A binder at this site faces a mixed chemical problem: greasy side chains on helices and a loop lie among charged groups and exposed backbone, and covering the former risks stripping water from the latter. The target is an HPt domain-containing protein from Rhizobiales bacterium UBA3134, and the binder is a nanobody.

Target sequence: MEYSMIELDVLDRNTFGDRQLRDEVLGLFRQQSLELMARLEATTSATDWKISAHKLKGSALGIGAQTVAQLAAQVEQAFFSDNLSSRDAALAPLRRAVEATNREISGLLA

Starting nanobody: EVQLVESGGGLVQAGGSLRLSCAASGFTFGPIVMTWYRQAPGKEREWVAAIKDDGRTKYADSVKGRFTISRDNSKNTVYLQMNSLKPEDTAVYYCNVFLRRRGEIEGYYWGQGTQVTVSS

A model of the two together, with the target as the first chain:
């Protein structure tokens, strides 16, 4: 059972213990992850699929969101499908992990 | 728009040195934190070193004393000087940049990586 989507020691390391920087990085991830998920769900391009998954993986690594990073890596390596049902199934685990991570971010920023 | 270009990778014998560069361009603000990561085949991406815009640096224990990160703010470029290289340093090295926000989100950006291969 996971107790946190964000590894706080990784986040602290990456932000040099700077609280203001930590909050900025978290806010940026929350916004970017939503934009990238929307692109993955809407894209008609295999190239845009890979680029969007790659960017989400990188952003997640930056804040210590290991589960999002791992699932984004799997999406990045998956074949792009025009079939909406197959795409939704492929993205469902990643979508849930992004939502859970962003809930934690909202709590940290409150 | 934002571009990161890593360079300086290559093949080198154990004990040798390489200097990696990561040039950042296409942004409204300067980089706040520039970071090197690496990923060896079959392994998770590993944080290596980071430098903040105020000059502070941090290193992974595995590279302390062998690697030095530095930056040239006039060129928005970060460097990783790698000395006393070991076969376990073999990996693709990735640069990462976190940019300061100004009304628009300018978040994390990654390069495509540069291969470093250390032969025994």
């Amino acid at each position: 059972m996971e107790y946190s989507m964000i590894e706080l020691d990784v986040l602290d390391r990456n932000t040099f213990g700077d609280r203001q920087l930590r909050d900025e990085v978290l806010g940026l991830f929350r916004q970017q992850s939503l934009e990238l998920m929307a692109r993955l769900e809407a894209t008609t391009s295999a190239t845009d699929w890979k680029i969007s998954a790659h960017k989400l993986k990188g952003s997640a690594l930056g804040i210590g969101a290991q589960t999002v990073a791992q699932l984004a890596a799997q999406v990045e390596q998956a074949f792009f499908s025009d079939n909406l049902s197959s795409r939704d199934a492929a993205l469902a685990p990643l979508r849930r992990a992004v939502e859970a991570t962003n809930r934690e971010i909202s709590g940290l920023l409150a | 728009e934002v571009q990161l270009v890593e360079s300086g990778g290559g093949l080198v014998q154990a004990g040798g040195s390489l200097r990696l560069s990561c040039a950042a361009s296409g942004f409204t603000f300067g980089p706040i934190v520039m970071t090197w990561y690496r990923q060896a085949p079959g392994k998770e991406r590993e944080w290596v070193a980071a430098i903040k815009d105020d000059g502070r640096t941090k290193y992974a224990d595995s590279v302390k004393g062998r690697f030095t990160i530095s930056r040239d703010n006039s060129k928005n470029t970060v460097y990783l000087q790698m000395n006393s290289l070991k076969p376990e340093d073999t990996a693709v090295y990735y640069c990462n940049v976190f940019l300061r926000r100004r009304g628009e989100i300018e978040g994390y950006y990654w390069g495509q990586g540069t291969q470093v291969t250390v032969s025994s």

All structures and binding changes here are a computer model's predictions, with nothing measured. Residues are numbered sequentially along each chain, not by an antibody scheme. Every replacement is in the binder and is made on the template, the best design so far.

## Variant 1

Problem: Phe98 in CDR3 rests against target Leu21, Val25 and Leu28. What does p.Phe98Asp do?

Solution: Predicted binding is greatly reduced, and no reliable pose emerges. A short, charged carboxylate is probably a poor substitute for a ring on this greasy patch.

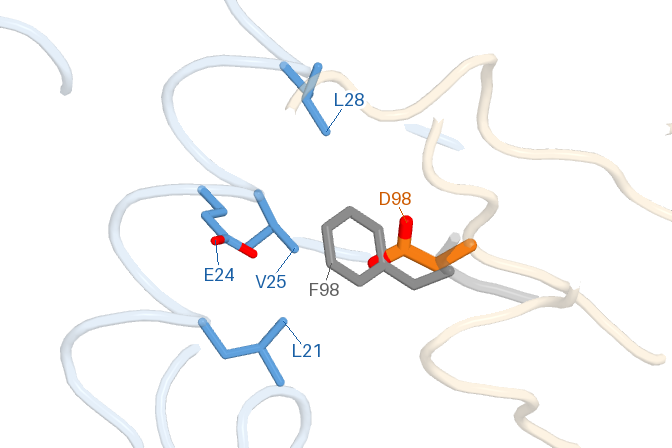
Here p.Phe98Asp appears near target Leu21, Glu24, Val25 and Leu28, with the old side chain gray, the new one orange and target residues blue. Dashes in these pictures mark polar contacts in a single prediction; the text goes by what most predictions agree on, which may be fewer bonds.

## Variant 2

Problem: Val33 (CDR1) and Ala50 (CDR2) touch target Phe16, while Tyr108 (CDR3) contacts target Ser59 and Gly62, hydrogen bonding to the latter's backbone. How does p.Val33Pro + p.Ala50Met + p.Tyr108Ile fare?

Solution: This is a far poorer predicted binder, with no trustworthy placement. Proline may distort the backbone or methionine may crowd Phe16, but no single replacement can be blamed.

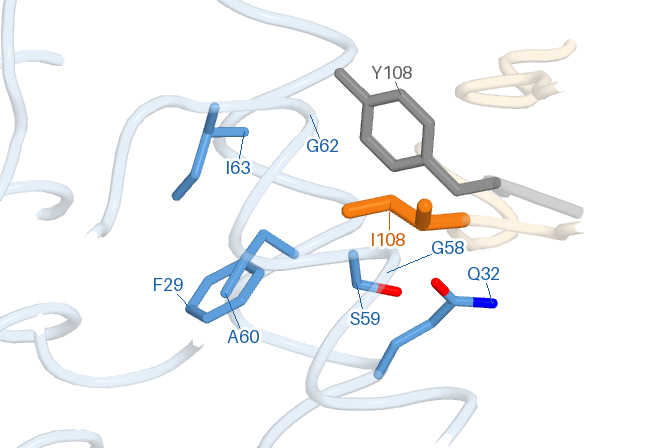
The p.Tyr108Ile replacement is overlaid on the earlier pose, near target Gly58, Ser59 and Gly62.

## Variant 3

Problem: Lys58 in CDR2 contacts target Phe16. In CDR3, Ile105 lies on target Leu28, and Gly107 grazes Leu28 and Gln32. What follows from p.Lys58Tyr + p.Ile105Thr + p.Gly107His?

Solution: Predicted binding is sharply reduced, and the pose becomes uncertain. Lost nonpolar surface at 105 and added bulk elsewhere are plausible, inseparable causes.

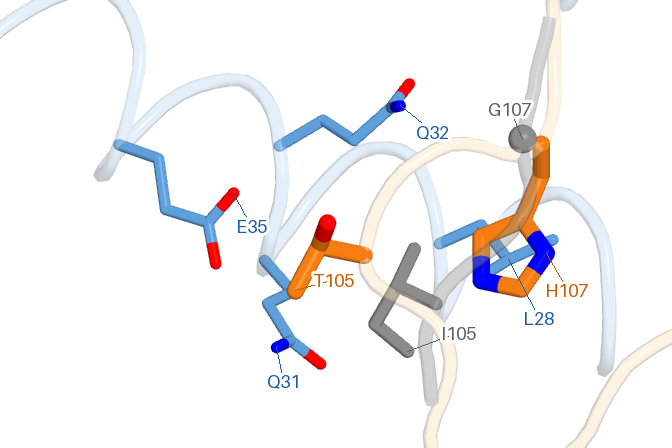
The p.Ile105Thr + p.Gly107His replacements are overlaid on the earlier pose, near target Leu28, Gln31 and Gln32.

## Variant 4

Problem: Tyr108 touches target Ser59 and hydrogen bonds to the Gly62 backbone. What happens with p.Tyr108Phe?

Solution: Predicted binding is essentially unchanged. Phe108 loses the hydrogen bond but still covers both residues and reaches target Val25. The hydroxyl seems dispensable.

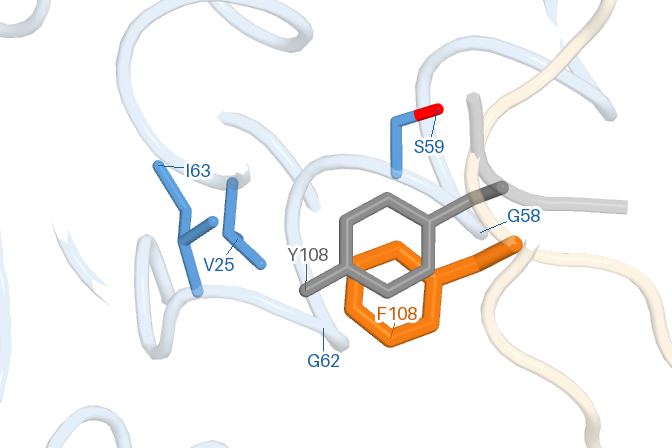
This view shows p.Tyr108Phe with target Val25, Ser59 and Gly62.

## Variant 5

Problem: Lys58 meets target Phe16, while CDR3 residues Arg101 and Ile105 meet target Leu28. How does p.Lys58Arg + p.Arg101Trp + p.Ile105Leu compare?

Solution: Predicted binding stays about level. In a shifted pose, Arg58 forms a salt bridge with target Asp12, Leu105 spreads over target Val25, Leu28, Phe29 and Ser59, and Trp101 finds no lasting partner. Gains and losses may cancel.

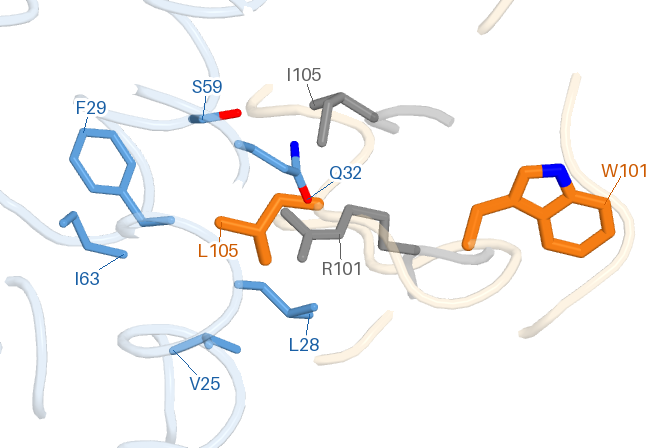
With the old binder overlaid on the new pose, p.Arg101Trp + p.Ile105Leu appears near target Val25, Leu28 and Phe29.

## Variant 6

Problem: Tyr108 still lies against target Ser59 and Gly62. What is the effect of p.Tyr108His?

Solution: The variant is a poorer predicted binder. His108 leaves Ser59 and hydrogen bonds to the backbone of target Gly58 and Gly62. Such bonds may not repay the cost of shedding water, though the contacts offer no clear explanation.

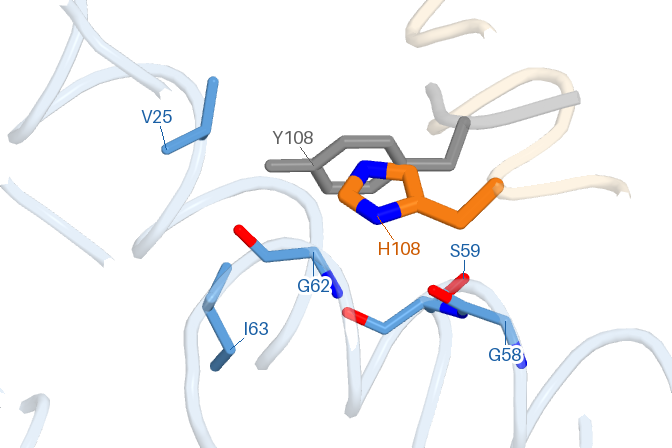
Target Gly58, Ser59 and Gly62 are drawn around p.Tyr108His.

## Variant 7

Problem: Arg56 in CDR2 leans on target Phe16 and hydrogen bonds to its backbone. What does p.Arg56Leu do?

Solution: Predicted binding hardly changes. Leu56 keeps the packing without the hydrogen bond, suggesting that neither the bond nor the charge is essential.

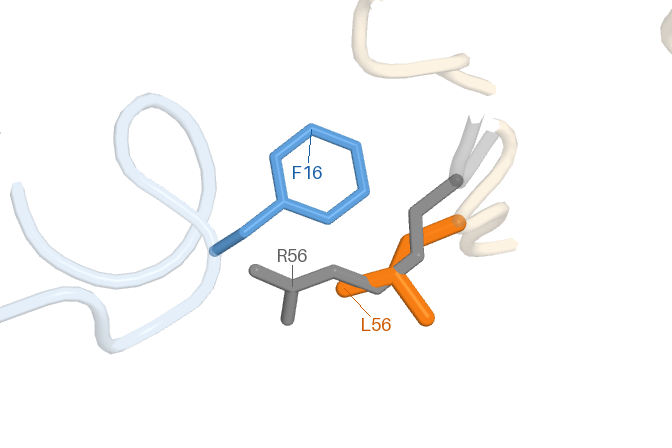
The p.Arg56Leu replacement is shown beside target Phe16.

## Variant 8

Problem: Gly30 in CDR1 has no consistent contact with the target. How does p.Gly30Pro fare?

Solution: Predicted binding is improved, and this becomes the template. Pro30 also stays off the target, but binder Ile105 gains target Phe29 and Ser59, while binder Arg56 loses its hydrogen bond to Phe16. Proline may stiffen CDR1 in a useful shape; direct contacts cannot explain the gain.

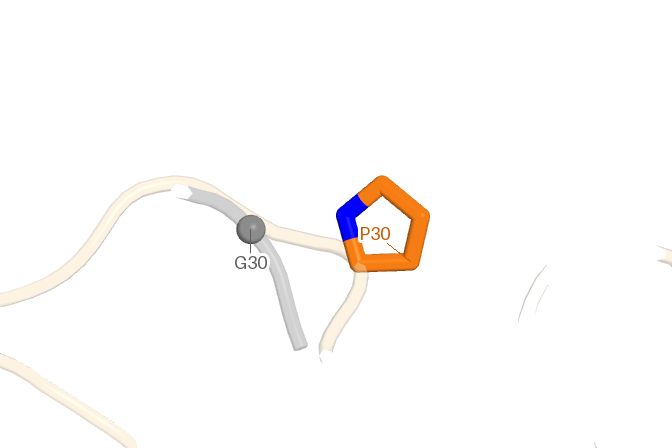
With the old binder overlaid on the new pose, p.Gly30Pro has no target residue near enough to draw.

## Variant 9

Problem: Phe98 now touches target Asn14, Val25 and Gly62. What follows from p.Phe98Tyr?

Solution: The variant is a better predicted binder and takes over as the template. The pose shifts, placing Tyr98 on target Val25 and Leu28. In the binder's framework, Glu44 gains a hydrogen bond to target Gln66, and Arg45 reaches target Leu61. Tyrosine preserves the aromatic ring, and its hydroxyl may favor this new seating.

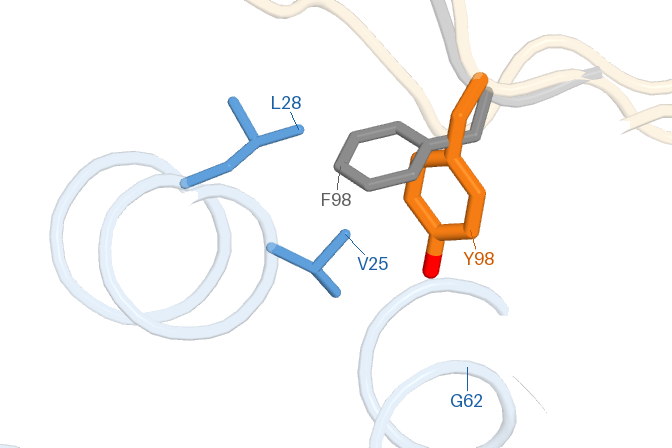
With the old binder overlaid on the new pose, p.Phe98Tyr appears near target Val25, Leu28 and Gly62.

## Variant 10

Problem: Val33 sits against target Phe16. What happens with p.Val33Lys?

Solution: Predicted binding is reduced. Lys33 keeps Phe16 and hydrogen bonds to the backbone of target Asn14, but binder Ile105 loses target Val25. Partly burying a charge probably costs more than the bond returns.

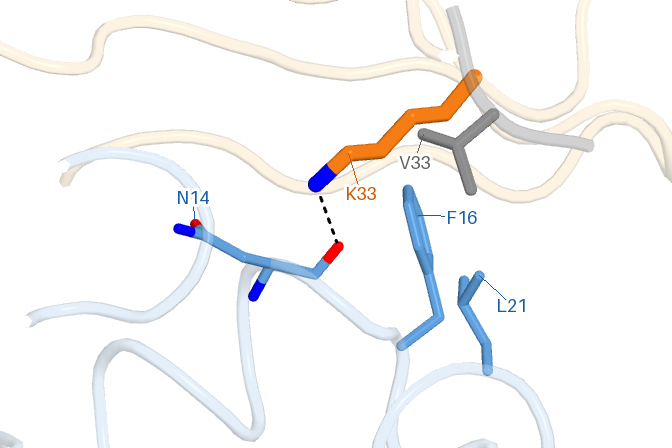
This view shows p.Val33Lys with target Asn14, Phe16 and Leu21.

## Variant 11

Problem: Ala50 also touches target Phe16. How does p.Ala50Lys compare?

Solution: Predicted binding is greatly reduced, with no dependable pose. The space probably cannot hold a long side chain, which would also fit the earlier variant containing Met50.

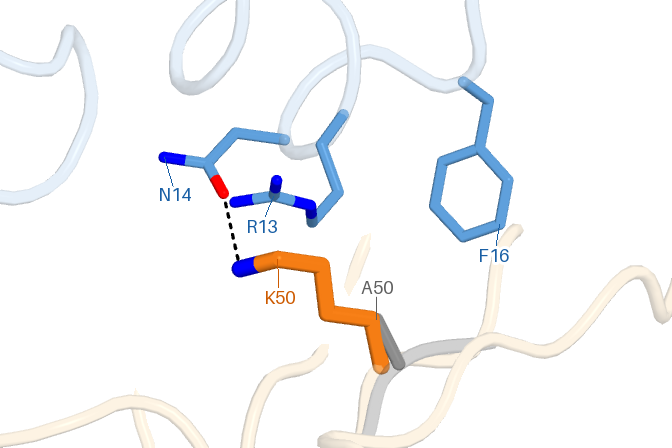
Target Arg13, Asn14 and Phe16 are drawn around p.Ala50Lys.

## Variant 12

Problem: Val33 remains in contact with target Phe16. What is the effect of p.Val33Tyr?

Solution: This is a much poorer predicted binder. Tyr33 touches target Asn14, Phe16 and Leu21 and hydrogen bonds to the Asn14 backbone. However, binder Glu44 loses its bond to target Gln66, and binder Trp110 leaves target Gly58. The bulky ring may lever the framework away.

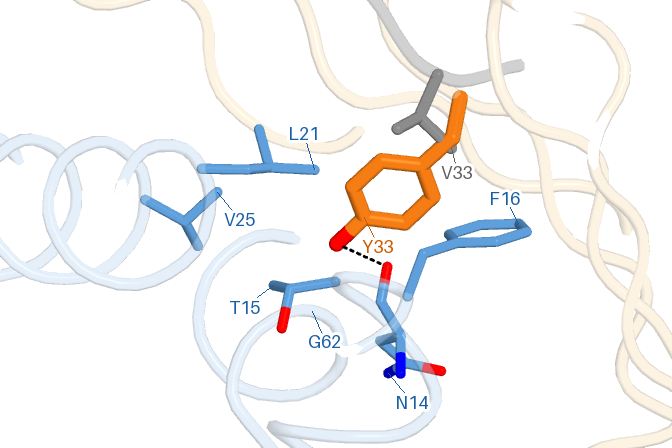
The p.Val33Tyr replacement is shown among target Asn14, Phe16 and Leu21.

## Variant 13

Problem: Ile51 in CDR2 only brushes target Phe16. What does p.Ile51Thr do?

Solution: Predicted binding is about the same. Thr51 is just as marginal a contact, so this side chain probably contributes little to the interface.

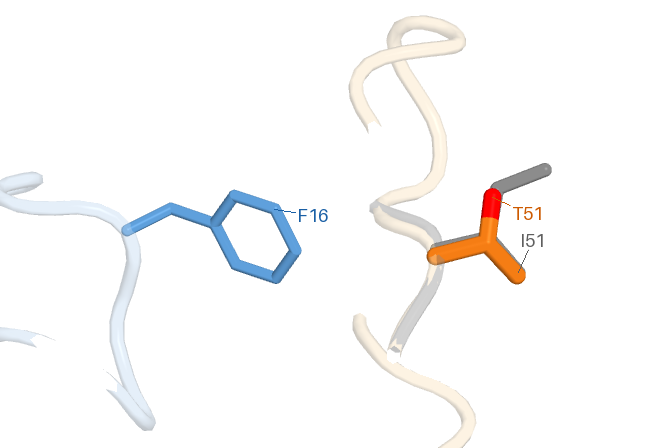
Here p.Ile51Thr appears with target Phe16.

## Variant 14

Problem: Val33 and Lys58 contact target Phe16, and Tyr108 now lies on target Leu28, Gln32 and Ser59. How does p.Val33Ile + p.Lys58Asn + p.Tyr108Gln fare?

Solution: Predicted binding is greatly improved, and all three replacements enter the template. Ile33 packs against target Thr15 and Leu21. Asn58 keeps Phe16 and hydrogen bonds to the backbone of target Arg13, while Gln108 makes only glancing contact. Binder Thr35 gains a hydrogen bond to target Asn14, and binder Arg45 is no longer near the like-charged target Lys57. A closer fit around target residues 13 to 16 may be responsible, but the credit cannot be divided.

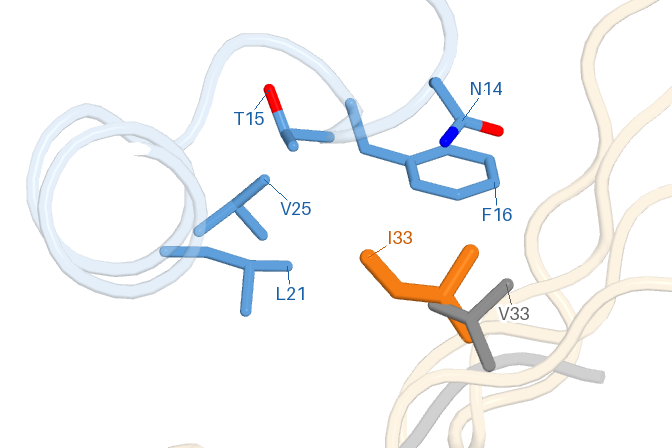
This view shows p.Val33Ile with target Thr15, Phe16 and Leu21.

## Variant 15

Problem: Glu106 in CDR3 skims target Leu28. What follows from p.Glu106Trp?

Solution: Predicted binding is reduced. Trp106 settles on Leu28, but neighboring Ile105 loses target Leu21 and Glu24, including its backbone hydrogen bond to Glu24. The large ring seems to pull the loop out of a more useful position.

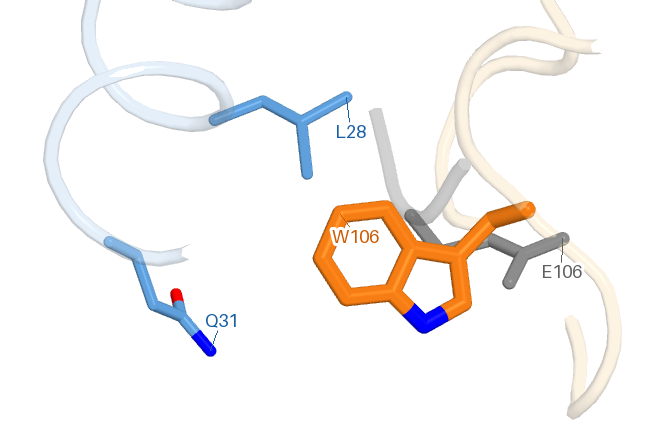
Target Leu28 and Gln31 are drawn beside p.Glu106Trp.

## Variant 16

Problem: Glu104 in CDR3 lies at the fringe of target Glu24. What happens with p.Glu104Gly?

Solution: Predicted binding is effectively unchanged. Gly104 remains peripheral, and binder Ile33 loses target Thr15. Any repulsion between the two glutamates was probably weak, or its relief is offset by a looser loop.

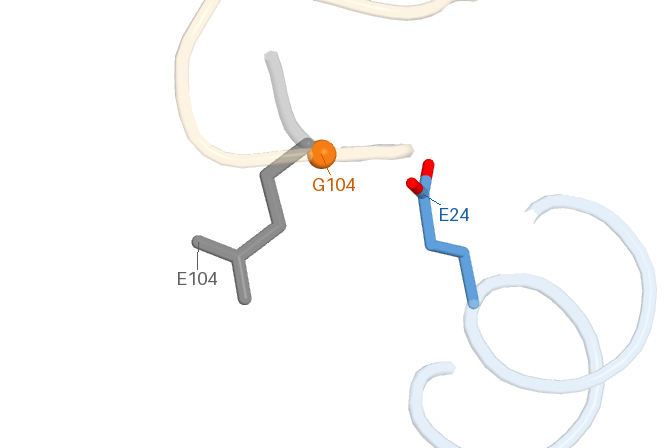
The p.Glu104Gly replacement is shown near target Glu24.

## Variant 17

Problem: Ile33 nestles against target Thr15 and Leu21. How does p.Ile33Ser compare?

Solution: The variant is a far poorer predicted binder. Ser33 merely grazes target Asn14 and Phe16, and binder Ile105 also loses Leu21. Serine is probably too small and polar for this space. With the lysine and tyrosine results, this suggests a preference for medium-sized aliphatic side chains.

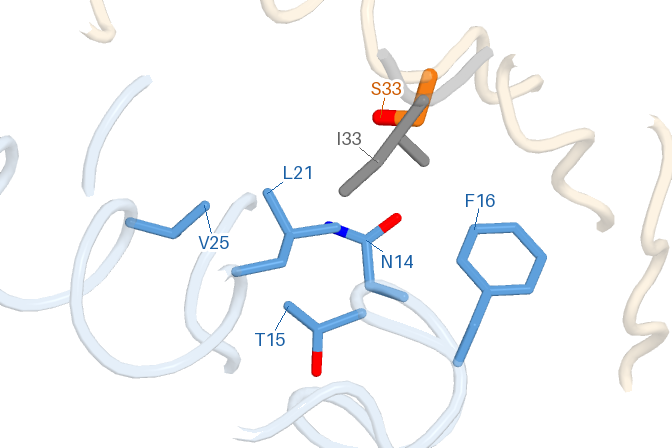
Here p.Ile33Ser appears among target Thr15, Phe16 and Leu21.

## Variant 18

Problem: Tyr98 covers target Val25 and Leu28 and now hydrogen bonds to the backbone of target Gly62. What is the effect of p.Tyr98Ile?

Solution: Predicted binding is steeply reduced. Ile98 scarcely reaches target Asn14 and Val25, and binder Ile105 loses its backbone bond to target Glu24. Being nonpolar is apparently insufficient: the position seems to need an aromatic ring's reach.

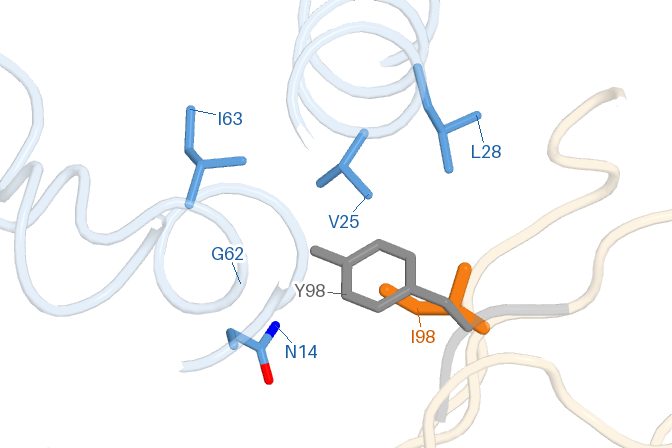
This view shows p.Tyr98Ile with target Val25, Leu28 and Gly62.

## Variant 19

Problem: Ile105 contacts target Leu21, Glu24, Val25 and Leu28, and its backbone hydrogen bonds to Glu24. What does p.Ile105Val do?

Solution: Predicted binding holds roughly steady, so the template stays. Val105 gives up Leu21 but retains the rest, which apparently suffices.

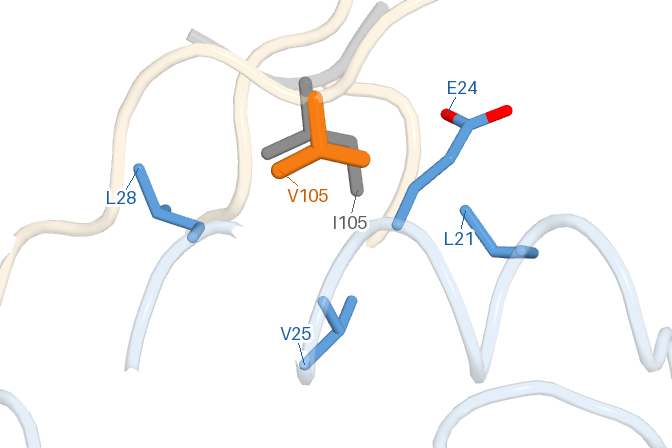
Target Leu21, Glu24, Val25 and Leu28 are drawn around p.Ile105Val.

## What the predictions favor

The best design is variant 14, which carries p.Gly30Pro + p.Val33Ile + p.Lys58Asn + p.Phe98Tyr + p.Tyr108Gln. It is a far better predicted binder than the starting nanobody, and its interface is modelled with confidence.

Final nanobody: EVQLVESGGGLVQAGGSLRLSCAASGFTFPPIIMTWYRQAPGKEREWVAAIKDDGRTNYADSVKGRFTISRDNSKNTVYLQMNSLKPEDTAVYYCNVYLRRRGEIEGQYWGQGTQVTVSS

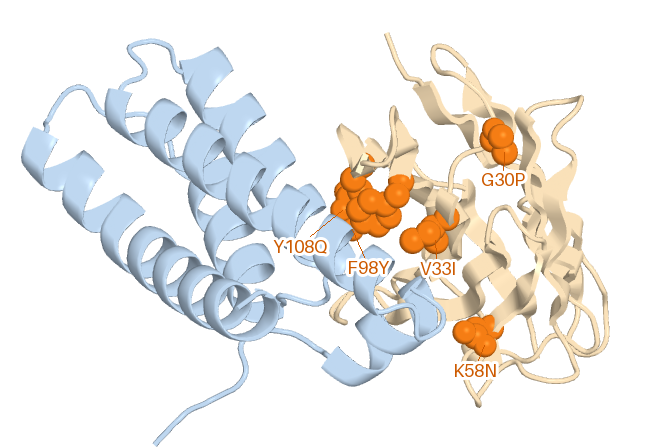
The whole final complex is shown with the target pale blue, the binder pale orange and side chains that differ from the start as orange spheres.

The predictions favor nonpolar cover for target Leu21, Val25 and Leu28. Binder position 98 needs an aromatic ring, preferably tyrosine, whose hydroxyl can reach the target Gly62 backbone. Position 33 suits a medium, branched aliphatic residue, and position 105 accepts isoleucine or valine. Away from the contact surface, proline is preferred to glycine at 30.

Around target Arg13, Asn14 and Phe16, the favored design keeps a small Ala50 and places hydrogen bonds from binder Thr35, Trp47 and Asn58, although none of these bonds is tested alone. Binder Asp61 and Arg100 form salt bridges with target Arg13 and Glu24, and framework Arg45 and Trp110 cover target Leu61. Binder positions 51, 56 and 104 tolerate the replacements tried.

The predictions argue against lysine at 33 or 50, a very small or bulky residue at 33, aspartate or isoleucine at 98, tryptophan at 106 and histidine at 108. Above all, they discourage adding a local contact at the expense of the packing and hydrogen bonds already in place.